Biochemist: The target is the HTH-type transcriptional regulator IscR from Synergistota: MVAIRLSTKTRYGLRALLYMADRYDGERAIPIGEISREQGVSEKYLEQLFLILRRNGLVRSVRGAQGGYLLGKPPDDTTIAEVVDALEGDIAFADCLSEGGCRNRGTCPTHELWSRLKESIDDILEDTTLADLLGERTETDSTGDAPRGCPAR
The starting minibinder is: SRREEREERLERVKERMREQFKKLREEARENGFSEEIIEEVEEMEEEFEDFLEDIFEAVRERQ

Backbone model:
């Protein structure tokens, strides 16, 4: 049996992304030193995380002496599933779901059980966005009029 | 408040998770899976709940 564990990598990646999401305006990059200081994580470690996140489209980098990172897409369009998939890779809850897994896949009823378990977890993670975790935008964004009095910062 | 909204959402996500895992356990029993397998599903449910709590804790009192 495998266990679901939030790796240190995923934990800090989520914290960094949530910090950026809380300050998201679609344009301004946040210097890596600010993120490092605010999250208590070394710049070197953040660079490793951001390499992975950038490769998966979750952040973008900006060049220059005051360069930094910004979210690759809006917080209400960035799911927890995308973050976990990027940082954990393919999460397998049982050996038979992973590459090189169970030899009895075609005749093993537990394969179906584990597949459905994974689907349930994936559905929950796909339904949760960075904006949902921040909690400020879930109330009335679907109204027919264009909101203007909601400055991000 | 934002803290109350986050806590409500966490609780709703956990309730949805519990409902889905309960259905999986019930179906597994109906299909003749052993209690050992059912216990593994329960263990995964507990670990996933801890995982969700860790995710929501990442928004700790910064705002």
């Amino acid at each position: 049996m495998v266990a679901i564990r939030l790796s240190t990598k995923t934990r800090y990646g989520l914290r960094a992304l949530l910090y950026m999401a809380d300050r998201y305006d679609g344009e301004r990059a946040i210097p890596i030193g600010e993120i490092s200081r605010e999250q208590g994580v070394s710049e070197k470690y953040l660079e490793q995380l951001f390499l992975i996140l950038r490769r998966n489209g979750l952040v973008r980098s900006v060049r220059g002496a005051q360069g930094g990172y910004l979210l690759g897409k809006p917080p209400d369009d960035t799911t927890i599933a995308e973050v976990v998939d990027a940082l954990e890779g393919d999460i397998a809850f049982a050996d038979c779901l992973s590459e090189g897994g169970c030899r009895n896949r075609g005749t093993c009823p537990t394969h179906e059980l584990w597949s459905r378990l994974k689907e349930s977890i994936d559905d929950i993670l796909e339904d949760t966005t960075l904006a949902d975790l921040l909690g400020e935008r879930t109330e009335t964004d679907s109204t027919g009029d264009a909101p203007r009095g909601c400055p991000a910062r | 408040s934002r803290r109350e909204e986050r806590e409500e959402r966490l609780e709703r996500v956990k309730e949805r998770m519990r409902e889905q895992f309960k259905k999986l356990r019930e179906e597994a029993r109906e299909n003749g899976f052993s209690e050992e397998i059912i216990e593994e599903v329960e263990e995964m449910e507990e670990e996933f709940e801890d995982f969700l709590e860790d995710i929501f804790e990442a928004v700790r009192e910064r705002q």

Structural biologist: Nothing here is measured; every structure and effect on binding is a model's prediction.

Biochemist: Binder Glu5 grazes target Gly135 and Glu136, Glu43 has no steady partner, and Phe56 touches Leu133. Does E5L+E43M+F56V reduce affinity?

Structural biologist: No, predicted affinity stays about level, so the start remains our template, the best design so far. Leu5 meets target Gly135, Met43 reaches Met1, and Val56 keeps Leu133. Losses elsewhere may offset the gains.

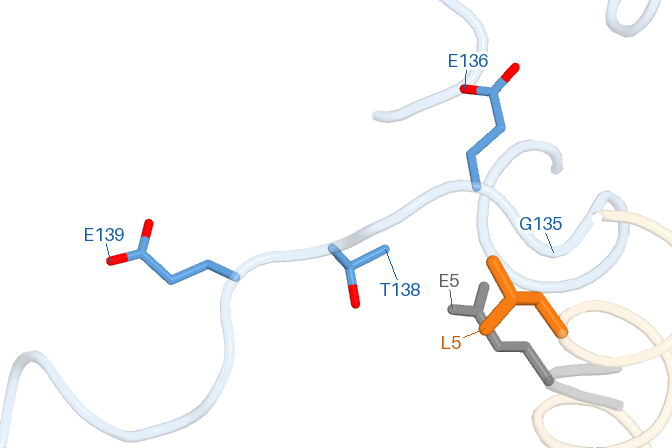
E5L near Gly135 and Glu136, with the old side chain gray, the new orange and target residues blue. Only one of the repeated predictions is pictured each time, with dashes for its possible hydrogen bonds; the text follows the consensus of the predictions, so the two can differ.

Biochemist: Binder Glu27 forms a salt bridge with target Arg116, and Phe51 touches Leu6. Weaker or stronger with E27F+F51Y?

Structural biologist: Much stronger in the model, making this the template. Phe27 covers target Glu112, Leu113 and Arg116, while Tyr51 spans Ile4, Arg5, Leu6 and Leu125. Both rings probably bury more surface, though their contributions can't be separated.

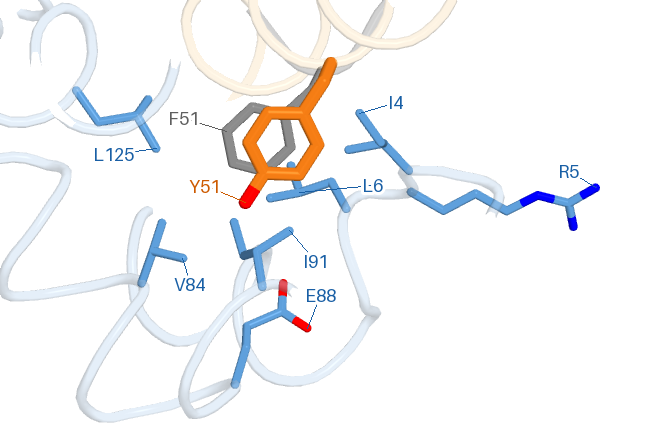
F51Y with target Ile4, Arg5, Leu6 and Leu125.

Biochemist: Binder Arg9 pairs with target Asp132, Phe48 lies against Ile121, Ile124 and Leu125, and Gln63 skims Tyr19 and Gln39. Does R9Y+F48Y+Q63R hurt or help?

Structural biologist: It hurts predicted binding badly. Tyr9 trades the salt bridge for hydrogen bonds, Arg63's backbone bonds to target Arg23, and Tyr48 leaves Ile124 and Leu125 for Ile4 and Leu6. Its hydroxyl may not suit that hydrophobic patch.

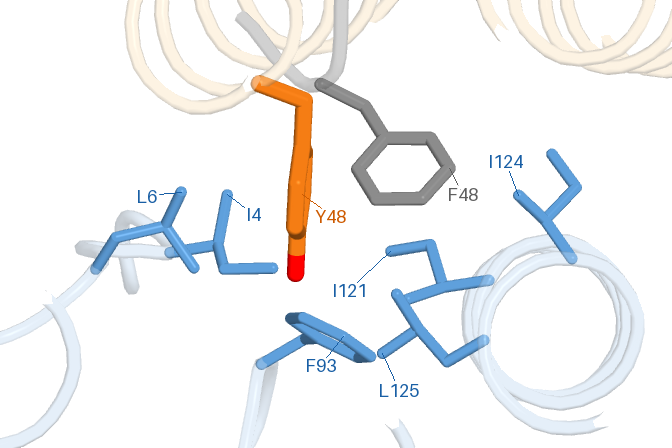
F48Y with target Ile121, Ile124 and Leu125.

Biochemist: Binder Tyr51 spans target Ile4 to Leu6, Phe56 touches Thr128 and Leu133, and Glu61 brushes Arg11 and Arg15. Is binding increased, decreased or unchanged with Y51E+F56W+E61Q?

Structural biologist: Sharply decreased, by prediction. Trp56 keeps both partners and Gln61 has none. Glu51 pairs with target Arg11, which probably can't replace the ring's packing.

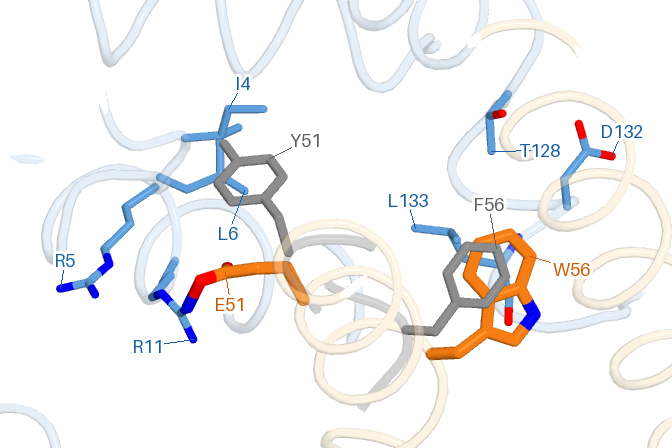
Y51E and F56W with target Leu6, Arg11 and Leu133.

Biochemist: How is binding affected by R2L+R9K+Y51H? Binder Arg2 holds target Asp22 and the Leu134 backbone, Arg9 holds Asp132, and Tyr51 covers Ile4 to Leu6.

Structural biologist: Very negatively, the model says. Lys9 preserves its salt bridge, but Leu2 touches only target Glu136, and His51 hardly reaches Leu6 and Arg11. The smaller, more polar ring may leave that surface poorly covered.

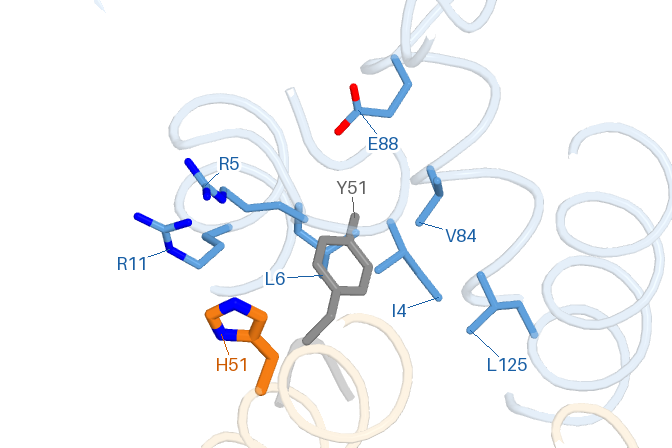
Y51H with target Leu6 and Arg11.

Biochemist: Binder Leu24 and Phe27 share target Leu113 and Arg116, and Tyr51 meets the N-terminal segment. Does L24F+F27N+Y51F reduce affinity?

Structural biologist: Yes, predicted affinity falls steeply, and the binder shifts. Phe24 picks up target Trp114, Asn27 only hydrogen-bonds to Arg116, and Phe51 swings toward Thr10, Arg11 and Leu14. Losing both earlier substitutions plausibly matters, though Phe24 could contribute.

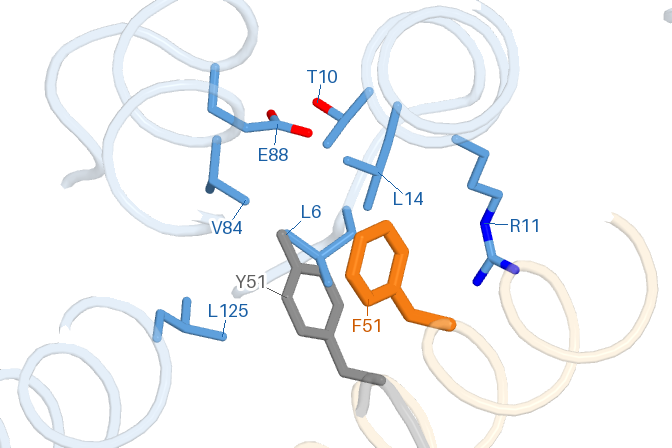
Y51F with target Leu6, Thr10, Arg11 and Leu14.

Biochemist: Binder Phe21 contacts target Leu117 and Ile121; Phe33, in the loop between helices, covers Pro109, Thr110 and Leu113. Weaker or stronger with F21I+F33Q?

Structural biologist: Weaker, as modelled. Ile21 scarcely reaches target Leu117, and Gln33 hydrogen-bonds to Thr110 but loses Leu113. Both sites seem to prefer broad hydrophobic rings.

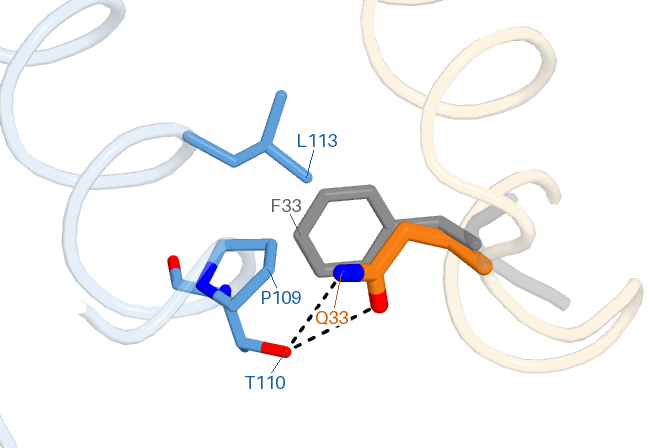
F33Q with target Pro109, Thr110 and Leu113.

Biochemist: Binder Leu52 touches target Ile124, while Asp54 meets Leu6 and pairs with Arg11. Does L52A+D54Y hurt or help?

Structural biologist: It hurts greatly in the prediction. Ala52 loses contact, and Tyr54 lies against target Arg11 and Arg15 without complementing their charge. Either loss could be responsible.

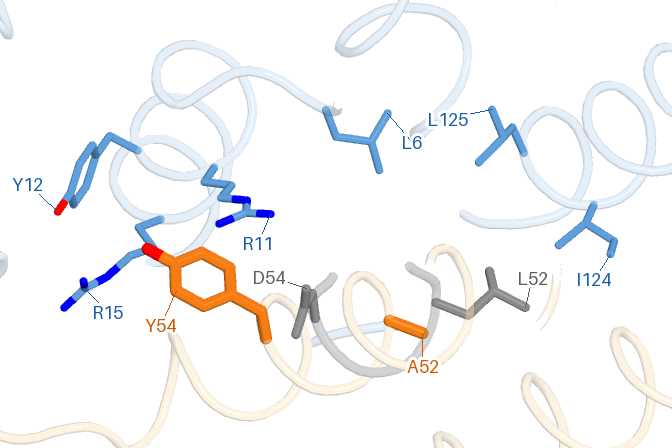
L52A and D54Y with target Arg11, Arg15 and Ile124.

Biochemist: Binder Phe33 covers target Pro109, Met44 touches Ile4, Phe93 and Leu117, and Glu47 bonds to Ile4's backbone. How would you classify binding with F33W+M44L+E47F?

Structural biologist: Greatly decreased, by prediction. The model can't place the binder reliably, so there are no contacts to explain why.

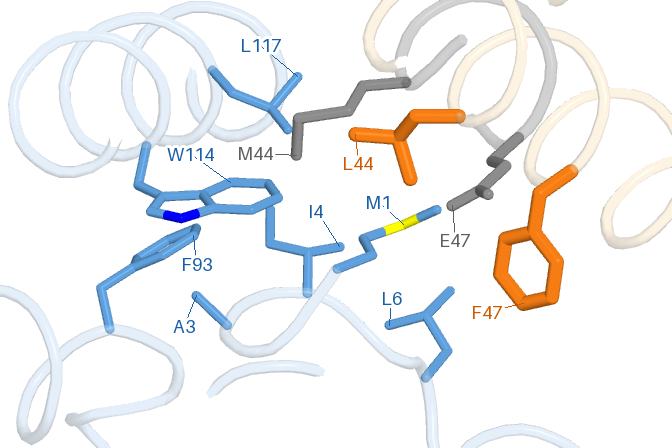
M44L and E47F with target Ile4, Phe93 and Leu117.

Biochemist: Binder Phe56 rests against target Thr128 and Leu133, and Gln63 skims Tyr19. What does F56K+Q63I do to binding?

Structural biologist: It's predicted to suffer heavily. Neither new residue finds a steady partner, and the binder shifts. Lysine's charge is probably a poor match for target Leu133.

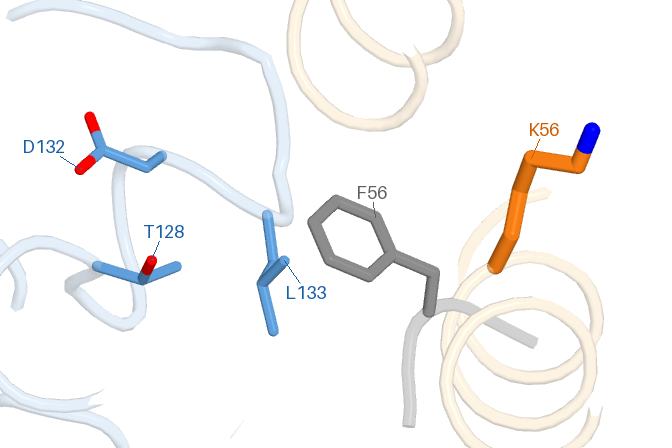
F56K with target Thr128 and Leu133.

Biochemist: Binder Arg16 pairs with target Asp127, Glu47 bonds to Ile4, and Ile55 sits among Leu6, Leu14, Ile80 and Leu133. Does R16K+E47V+I55M reduce affinity?

Structural biologist: Yes, the model expects a drop. Lys16 keeps the salt bridge, Met55 exchanges target Leu14 for Leu125, and Val47 touches Ile4 without the backbone hydrogen bond, a possible cause.

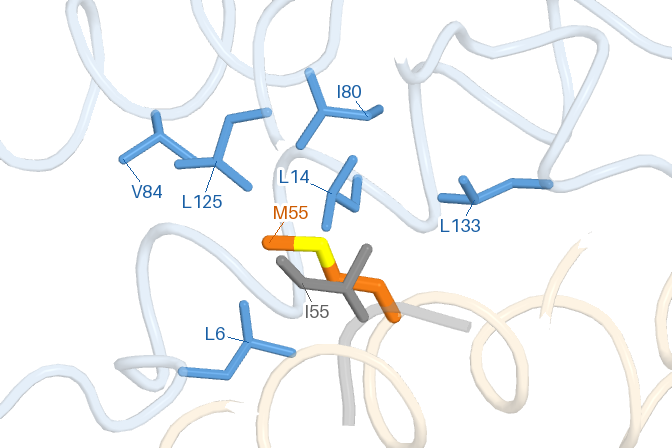
I55M with target Leu6, Leu14, Ile80 and Leu133.

Biochemist: Binder Glu47 and Tyr51 hold the target's N-terminal segment, and Val59 touches Leu18 and Leu133. Weaker or stronger with E47Y+Y51R+V59Y?

Structural biologist: Far weaker, as computed. Tyr59 gains a hydrogen bond to target Asp22, but Tyr47 lacks the one to Ile4, and Arg51 retains only Leu6. A looser grip on that segment likely outweighs the gain.

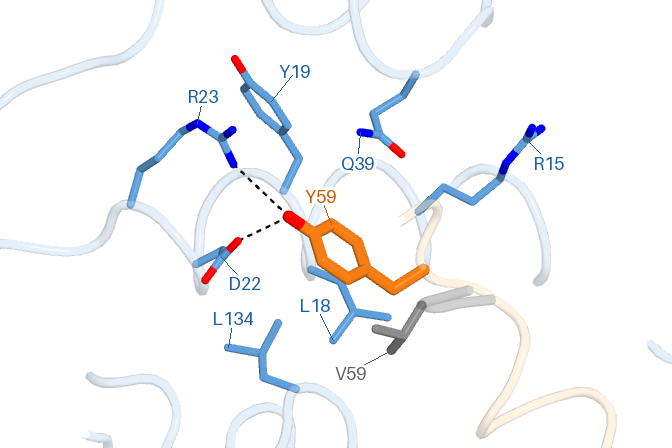
V59Y with target Leu18, Tyr19, Asp22 and Leu134.

Biochemist: Binder Asn31 has no steady partner, Glu47 meets target Ala3 and Ile4's backbone, and Val59 touches Leu18 and Leu133. Does N31K+E47Q+V59G hurt or help?

Structural biologist: It helps predicted binding and becomes the template. Gln47 keeps the hydrogen bond and adds packing against target Ile4, which may be useful. Lys31 and Gly59 make no lasting contact, so the interface only partly explains the gain.

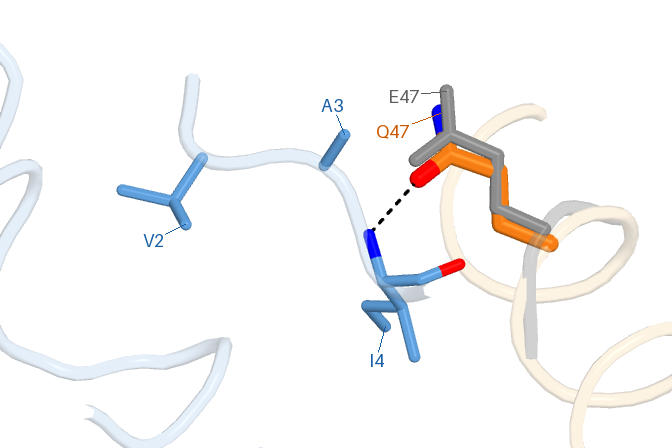
E47Q with target Ala3 and Ile4.

Biochemist: Binder Arg2 and Arg9 pair with target Asp22 and Asp132, and Ala58 touches Leu14. Is binding increased, decreased or unchanged with R2P+R9L+A58L?

Structural biologist: Essentially unchanged in the model, so the template stays. Pro2 meets target Gly135, Leu9 touches Asp132, and Leu58 spans Arg11, Leu14 and Arg15. Extra packing may balance the lost salt bridges.

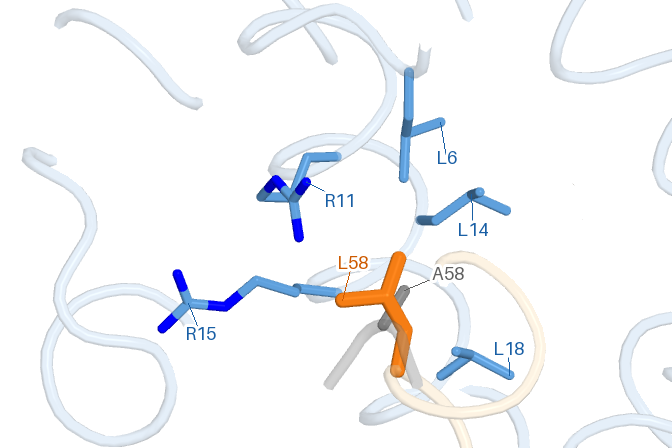
A58L with target Arg11, Leu14 and Arg15.

Biochemist: How about R2H+M17V? Binder Arg2 holds target Asp22 and Leu134, and Met17 touches Ile124.

Structural biologist: Predicted binding isn't really affected, and the template stands. Val17 keeps target Ile124, while His2 only grazes Leu134 to Glu136, suggesting Arg2's salt bridge is dispensable.

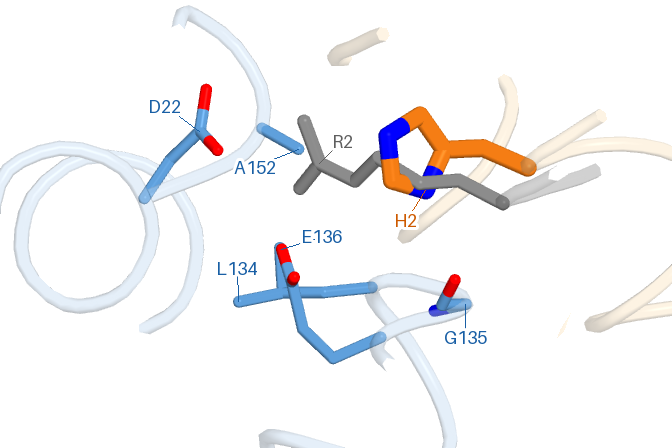
R2H with target Asp22, Leu134, Gly135 and Glu136.

Biochemist: Again from binder Arg2 at target Asp22, Arg9 at Asp132 and Ala58 at Leu14, does R2H+R9N+A58L reduce affinity?

Structural biologist: No, it raises predicted affinity, giving a new template. His2 and Asn9 hydrogen-bond to the backbones of target Gly135 and Asp132, binder Arg12 takes over the Asp132 salt bridge, and Leu58 again spans Arg11, Leu14 and Arg15. Leu58 brought no net gain alongside Pro2 and Leu9, so these polar contacts probably matter.

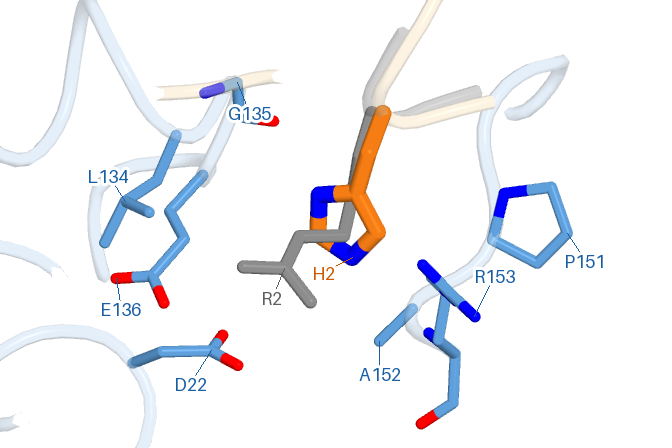
R2H with target Gly135 and Glu136.

Biochemist: Binder Gln20 hydrogen-bonds to target Ser120, Phe56 touches Thr128 and Leu133, and Gln63 skims Tyr19, Asp22 and Arg23. Weaker or stronger with Q20F+F56V+Q63L?

Structural biologist: Much weaker, by prediction. Phe20 touches target Ser120 without bonding, Val56 and Leu63 make only glancing contacts, and binder Asn9 releases Asp132. F56V was tolerated in an earlier combination, so the lost hydrogen bonds may matter more.

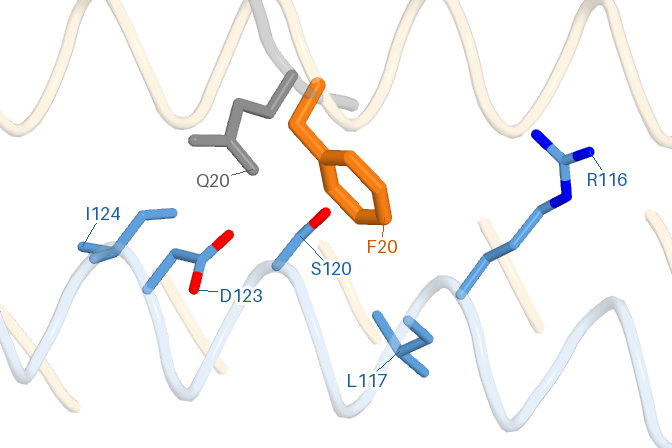
Q20F with target Ser120 and Ile124.

Biochemist: Binder Phe48 contacts target Ile4, Ile121, Ile124 and Leu125, Tyr51 covers Ile4 to Leu6, and Leu58 spans Arg11, Leu14 and Arg15. Does F48Y+Y51A+L58A hurt or help?

Structural biologist: It hurts severely in the model, and the binder moves. Tyr48 bonds to target Ile4's backbone but again abandons Ile124 and Leu125. Ala51 keeps only Leu6, and Ala58 only Arg15. Too much packing seems lost.

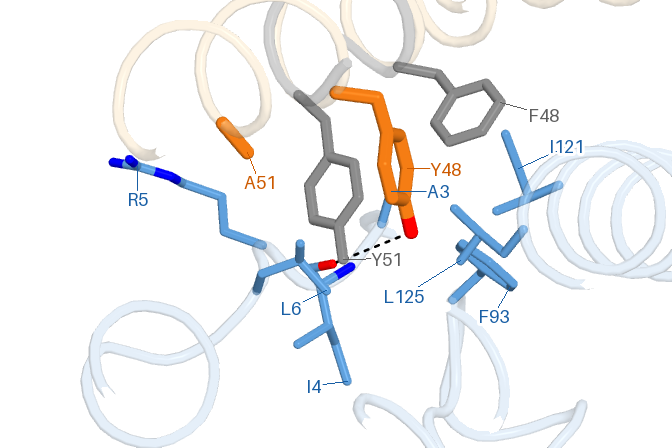
F48Y and Y51A with target Ile4, Leu6, Ile121 and Leu125.

Biochemist: Binder Ala28 touches target Leu113, and Met44 reaches Met1, Ile4 and Leu117. How would you classify binding with A28L+M44S?

Structural biologist: Decreased, as predicted. Leu28 adds no partner, and Ser44 keeps only target Leu117, probably being too short and polar to bridge the site.

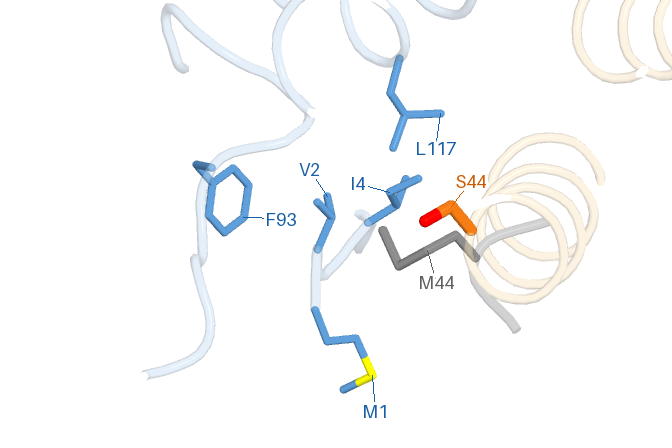
M44S with target Met1, Ile4 and Leu117.

Biochemist: Which design is best overall?

Structural biologist: The one carrying R2H+R9N+E27F+N31K+E47Q+F51Y+A58L+V59G, predicted to bind far better than the start, with a confidently modelled interface: SHREEREENLERVKERMREQFKKLREFAREKGFSEEIIEEVEEMEEQFEDYLEDIFELGRERQ

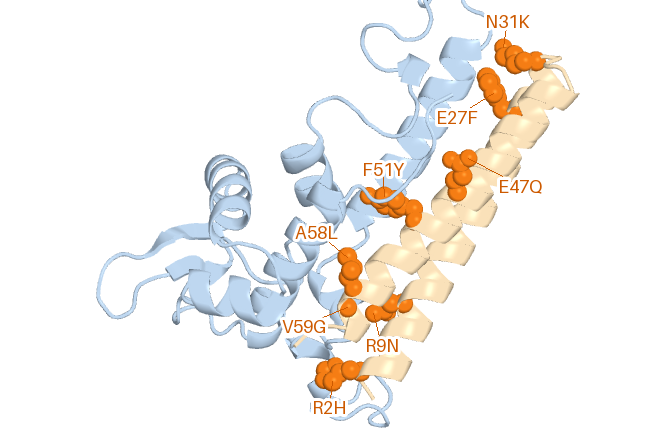
The final complex, with the target pale blue, the binder pale orange and mutated side chains as orange spheres.

Biochemist: What does this target want from a binder?

Structural biologist: The predictions favor broad hydrophobic coverage: binder Phe21, Phe27, Phe33 and Phe48 along target Pro109 to Leu125, Met44 and Tyr51 against the N-terminal segment, and Ile55, Phe56 and Leu58 around Leu14 and Leu133. They also favor hydrogen bonds from binder His2, Asn9 and Gln47 to the target's backbone and from Gln20 to Ser120, with Arg12 and Arg16 facing target Asp132 and Asp127.

Mutations came in groups, so individual credit is uncertain. Still, the predictions argue against replacing Tyr51, adding a hydroxyl at 48 or a charge at 56, shrinking 21 or 44, and giving up the hydrogen bond at 47.